The target is an ester cyclase from a Chloroflexota bacterium, possibly just one domain of it.

Target sequence: MSDLTSRNKALMRRVYEELWNQARASQAVEIFDRPQGVERFVSQFLSSFPDLQHTIEEMIAEDDRVAVRFSARGTHTGQWLHFAPTGLSIQYTGVTLARFARDKIIAHETWWDKAGLMEQIMGGKQ

Starting nanobody, numbered sequentially along the chain: QVQLVESGGGLVQAGGSLRLSCAVSGRSLLDFTMGWFRQAPGKEREFVAGINWDGSRTYVADSAKGRFTISRDNAKNSVYLQMDSLKPEDTALYYCAARASYDFFRSTSESQYDYWGQGTQVTVSS

This is the structural model for those sequences.
Amino acid sequence: MSDLTSRNKALMRRVYEELWNQARASQAVEIFDRPQGVERFVSQFLSSFPDLQHTIEEMIAEDDRVAVRFSARGTHTGQWLHFAPTGLSIQYTGVTLARFARDKIIAHETWWDKAGLMEQIMGGKQ
Amino acid sequence: QVQLVESGGGLVQAGGSLRLSCAVSGRSLLDFTMGWFRQAPGKEREFVAGINWDGSRTYVADSAKGRFTISRDNAKNSVYLQMDSLKPEDTALYYCAARASYDFFRSTSESQYDYWGQGTQVTVSS
């Protein structure tokens, strides 16, 4: 294992532990080369699910890339998309693939179960 | 309430140009990756072009590559599709779509988009 992959995994862990789990969206400036979009999105998503917590289920790294399989849990207490708050407990899973350079995330993509989250909100207790 | 309103469609001869506009209201354009889709009669709706939240990345479908350009004007909260060298096969109803996202992930699947306009007709005569 190279020191590079270890440093990249540590940065990726900070995304979940700091930005998401501690609601420190402003820390994006230390981790991302273009942090403003990430900061804005994390802040807005947490306004919908302020108690959201991510769990890193699996993390692998090779060369300049890191992949994370994660799960998340929270409560729907703010407006999300066209959905008014429901008070429902929610959960979803996803995968993020990130590419690193100069000790920053320079590109990332996330695939997550948004449809499943919508189904929970729409049909959970109806 | 997020609303998307397309304009700028019409009848044009092959080889001509049109510029479509999409005005977004209810939320800042900075919250969204924006896309253009089109649907010809009897066909499935298909991706045409997309632009990320800060405009740093654009994506154009192979069928429109080199001919269509997507752009955004954050001050006017609007997205544009410049269509040059139009062909009869470009005839379709063109839709603007918005996707809330924190990554730079390109999405060509309509299921990834949260808000849709009513569409504007483009007709290209031979």

Every structure and binding effect here comes from computation, not from experiment.

Problem: What does D31N+D103S do to the nanobody? D31, in CDR1, forms a salt bridge with the target's R40 and a hydrogen bond with its Q44. D103, in CDR3, rests against the target's H108 and E109 and hydrogen-bonds to the backbone of T110.

Solution: Predicted affinity falls sharply, and the starting design remains the current lead. The variant has no reliable placement on the target. Removing two negative charges, one paired with an arginine, may be the cause, but this round cannot separate the swaps.

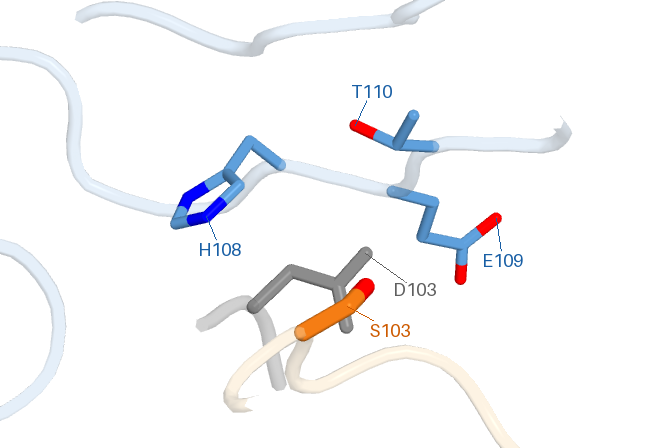
D103S, overlaid on the earlier pose near target H108, E109 and T110, with the old side chain gray, the new one orange and target residues blue. Each close-up shows one of several predicted models, with close polar atoms joined by dashes; the description keeps to bonds found in a majority of the models.

Problem: How does S101D fare, at a CDR3 serine that only grazes the target's F41?

Solution: Predicted binding is stronger, and this becomes the current lead. The aspartate just brushes the target's F41 and W112, while the nanobody's D114 gains a backbone hydrogen bond to target H82. The benefit may come from how the loop settles, since D101 itself makes so little contact.

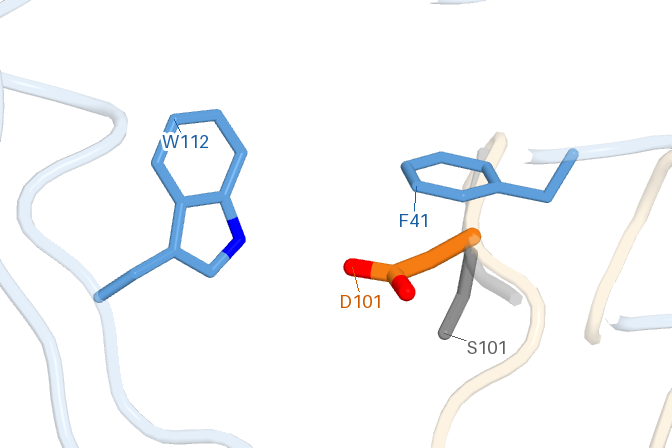
S101D beside target F41 and W112.

Problem: What about W53H+R99N? W53, in CDR2, lies against Q36 and G37 on a target helix. R99, in CDR3, is at the fringe of the target's K114, another positive charge.

Solution: Predicted affinity is essentially unchanged, so neither swap is kept. H53 covers only G37, and N99 still skims K114. Nanobody D101 and F104 gain packing on target K114 and T110 respectively, while D103 loses its hold on E109 and T110. These changes may cancel out.

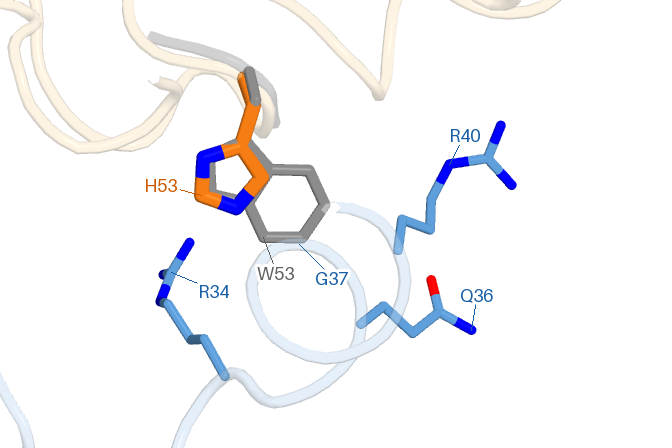
W53H with target R34, Q36, G37 and R40.

Problem: Where does W53F+F104W take the design? W53 covers the target's Q36 and G37, and F104, in CDR3, shares a backbone-to-backbone hydrogen bond with H108 on a target strand.

Solution: The pair is expected to hurt and is dropped. F53 reaches only G37, and W104 gives up the backbone bond for a faint touch on E109. The nanobody's R57 also comes near the target's R34. Lost contact and repulsion between the arginines could both contribute.

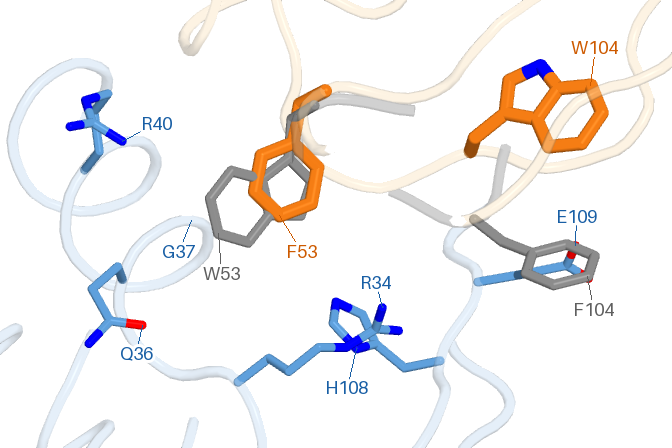
W53F and F104W with target R34, Q36, G37, R40, H108 and E109.

Problem: What comes of A100V+F105L in CDR3? A100 is in slight contact with the target's F41, L81 and K114, and F105 has no consistent partner in the current lead.

Solution: This is a predicted gain, and both swaps carry forward. V100 packs against F41 and L81, whereas L105 finds no stable contact. Nanobody D114 and Y115 lose their contacts with target H82. Valine plausibly fills a hydrophobic space that alanine leaves open, though the credit belongs to the pair.

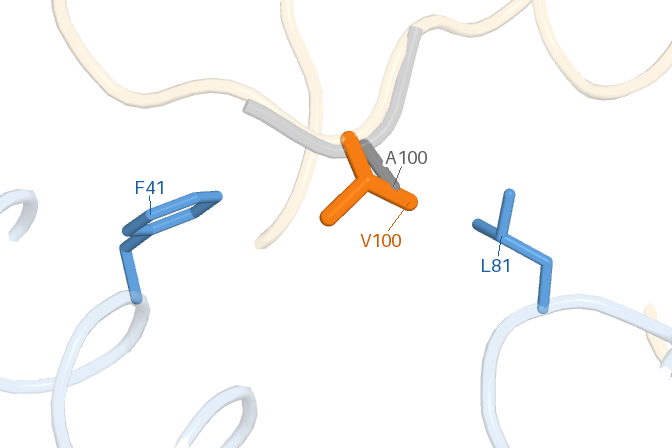
A100V with target F41 and L81.

Problem: How does the design respond to V100P+D103N? V100 sits against the target's F41 and L81, and D103 against its H108.

Solution: Predicted binding is much weaker, so the current lead stands. P100 leaves L81 and hardly reaches F41, while N103 only skims H108, E109 and T110. Proline restricts the backbone and may pull the loop off the hydrophobic patch, but the asparagine could share the blame.

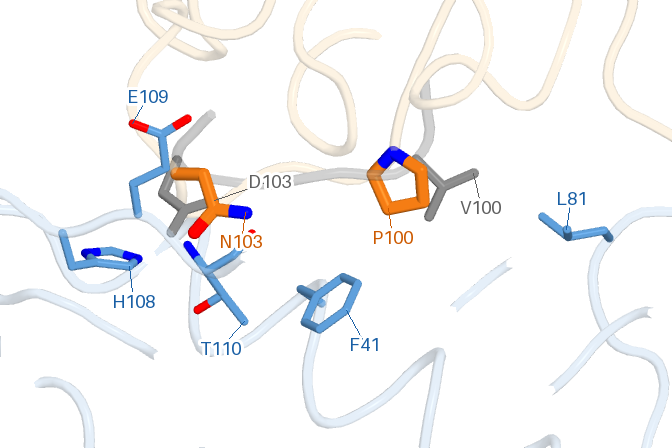
D103N and V100P with target F41, L81, H108, E109 and T110.

Problem: What happens with D103S+F104W? D103 leans on the target's H108, and F104 now has only a glancing contact with its E109.

Solution: Predicted affinity holds about level, and the pair is not adopted. S103 packs against H108 and E109 and hydrogen-bonds to the T110 backbone, while W104 brushes H108 and E109. Nanobody D114 and Y115 regain target H82. Position 103 apparently can do without a charge here, which casts suspicion on D31N in the first round.

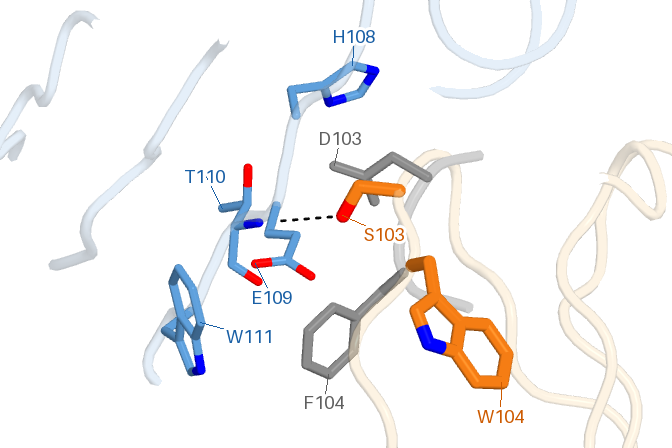
D103S and F104W with target H108, E109, T110 and W111.

Problem: What is the effect of W53Q+Q112G? W53 rests on the target's Q36 and G37, and the nanobody's Q112, in CDR3, lightly touches target K114.

Solution: The result is a predicted loss, and both swaps are discarded. Q53 makes no lasting contact, G112 remains at the edge of K114, and nanobody Y102 slips off target G37. Glycine leaves a helix surface exposed at G37, and a flat ring probably covers it better than a flexible glutamine. G112 might also loosen CDR3.

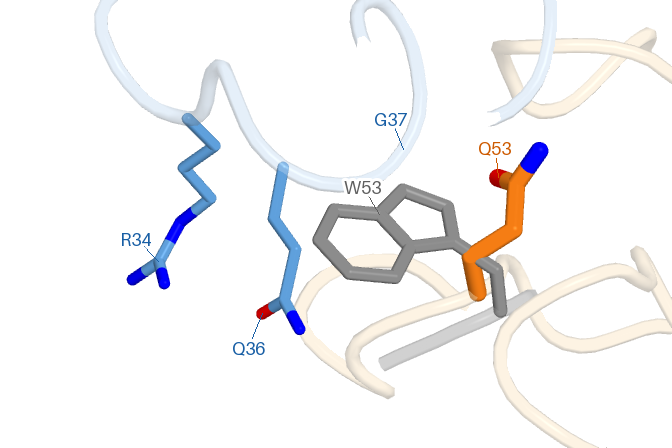
W53Q with target R34, Q36 and G37.

Problem: How does Y102L+D114E play out in CDR3? Y102 spans the target's G37, V38, F41 and H108. The nanobody's D114 packs against target L81 and forms a salt bridge with target K114.

Solution: Predicted affinity falls steeply, leaving the current lead in place. L102 keeps G37 and F41 but misses V38 and H108, and V100 loses F41. E114 retains L81 and the salt bridge, and target K114 even gains a salt bridge from D101 and a backbone hydrogen bond from Q112. The likeliest reading is that extra polar bonds cannot replace the aromatic ring's packing, although neither swap is tested alone.

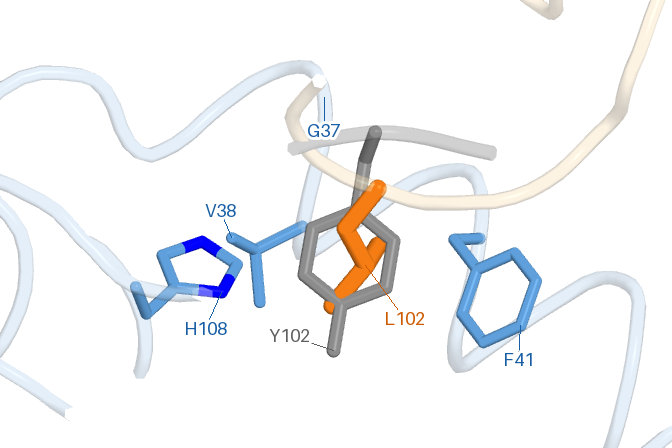
Y102L with target G37, V38, F41 and H108.

Problem: What does F104Y do, adding a hydroxyl to a ring that just reaches the target's E109?

Solution: Predicted binding weakens, so phenylalanine stays. Y104 has the same marginal contact with E109, and the contacts do not explain the loss.

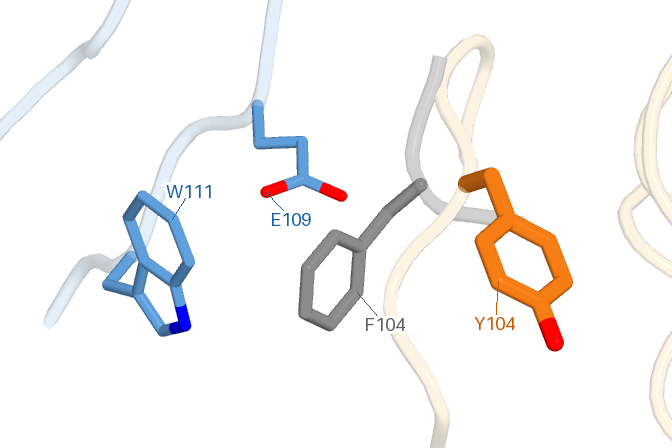
F104Y near target E109 and W111.

Problem: And D31L+D103E? D31 holds the target's R40 by a salt bridge and its Q44 by a hydrogen bond, while D103 lies against its H108.

Solution: A large predicted loss rules the pair out, and no dependable binding arrangement emerges. Leucine can make neither of D31's polar bonds. Both variants lacking D31 fare this way, suggesting that it anchors the interface, but both also alter position 103.

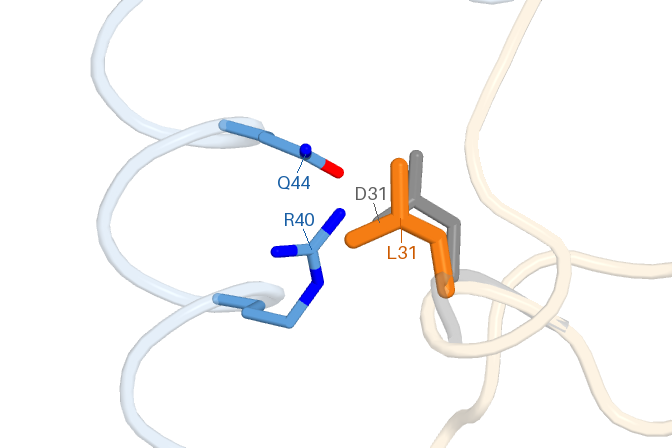
D31L, overlaid on the earlier pose, with target R40 and Q44.

Problem: What follows from V100R+Y115M? V100 contacts the target's F41 and L81, and Y115, at the end of CDR3, also presses on L81.

Solution: These swaps are expected to hurt badly and are set aside. The variant cannot be placed with confidence. A long, charged arginine is probably a poor match for this hydrophobic patch, and losing the tyrosine ring may add to the cost.

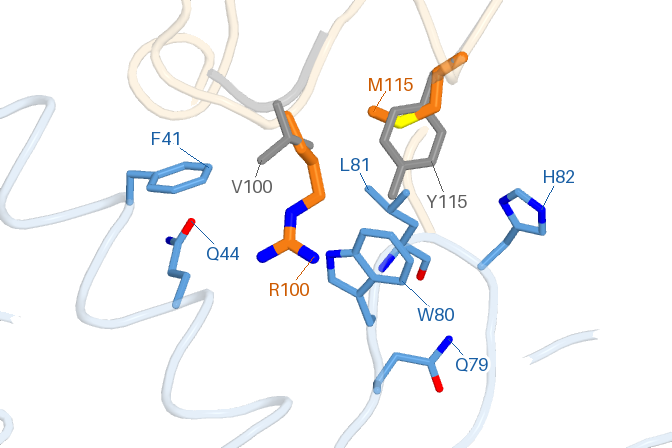
V100R and Y115M, overlaid on the earlier pose, with target F41, Q44, Q79, W80, L81 and H82.

Problem: How about W53L+Y115F? W53 lies over the target's Q36 and G37, and Y115 against its L81.

Solution: Predicted affinity falls, and the current lead is unchanged. F115 keeps L81 and adds H82, but L53 touches only G37. Nanobody R27 and D31 both lose hydrogen bonds to target Q44, and Y102 loses G37. A smaller residue at 53 may unsettle contacts along the helix, though F115 could play a part.

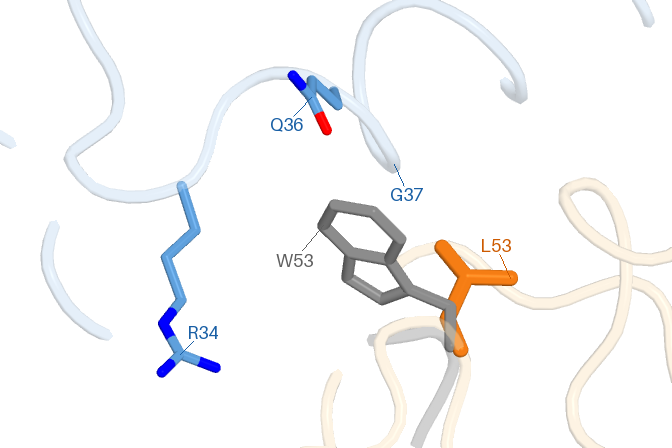
W53L with target R34, Q36 and G37.

Problem: What does T33I+Y102F bring? T33, in CDR1, has no regular contact with the target, while Y102 packs against its G37, V38, F41 and H108.

Solution: Predicted affinity rises, and the variant becomes the current lead. F102 keeps the same partners, and I33 still has none, so the contacts alone give no explanation. Shedding a hydroxyl may suit this largely nonpolar site, or isoleucine may support the loops from within.

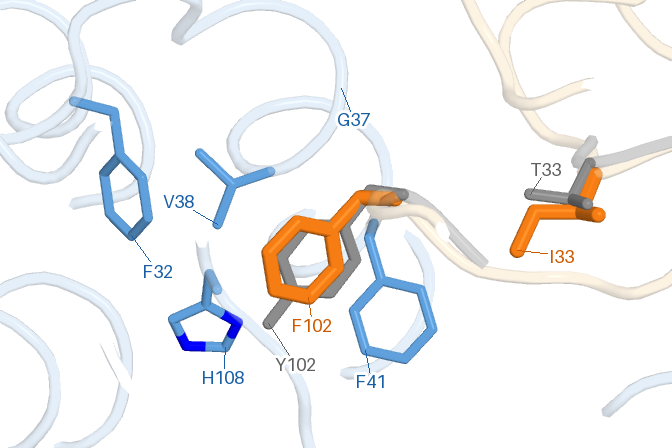
Y102F and T33I with target F32, G37, V38, F41 and H108.

Problem: What happens with D54W, at a CDR2 aspartate that packs against the target's R34 and forms a salt bridge with it?

Solution: Predicted binding is far weaker, and D54 stays. The variant has no trustworthy position on the target. This single swap ties the loss to position 54, probably through the missing charge pair, tryptophan's bulk, or both.

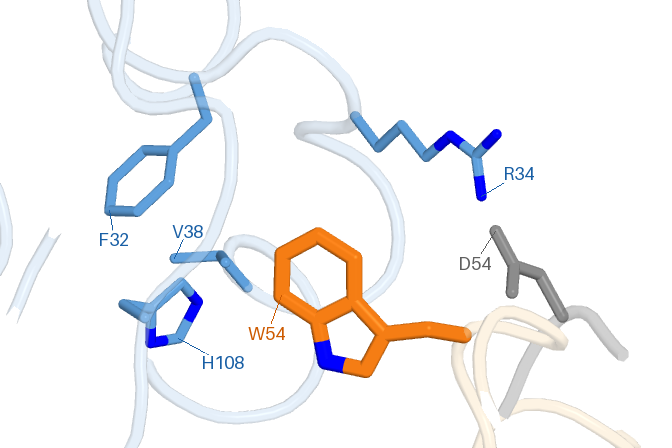
D54W with target F32, R34, V38 and H108.

The best design overall carries T33I+A100V+S101D+Y102F+F105L. Its predicted binding is much stronger than the starting nanobody's, and its modelled interface is moderately confident.

Final sequence: QVQLVESGGGLVQAGGSLRLSCAVSGRSLLDFIMGWFRQAPGKEREFVAGINWDGSRTYVADSAKGRFTISRDNAKNSVYLQMDSLKPEDTALYYCAARVDFDFLRSTSESQYDYWGQGTQVTVSS

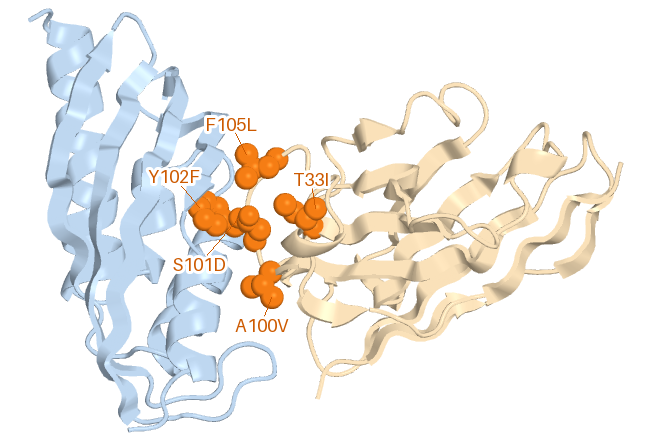
The final complex, with the target pale blue, the nanobody pale orange and side chains that differ from the start as orange spheres.

For this target, the predictions favor hydrophobic packing flanked by acidic residues. On the nanobody, that means a compact nonpolar side chain such as valine at 100, against target F41 and L81, and an aromatic ring at 102, across G37, V38, F41 and H108. W53 covers the target's Q36 and G37, and Y115 adds packing on L81. Around them, nanobody D31, D54 and D114 pair with target R40, R34 and K114 respectively. Aspartate is also favored at 101 despite little direct contact, while 103 appears to accept aspartate or serine against the target strand.

The predictions argue against tryptophan at 54 and tyrosine at 104, each tested alone. Evidence from paired swaps also discourages removing the charge at 31, placing proline or arginine at 100, and giving up the aromatic ring at 53 or 102.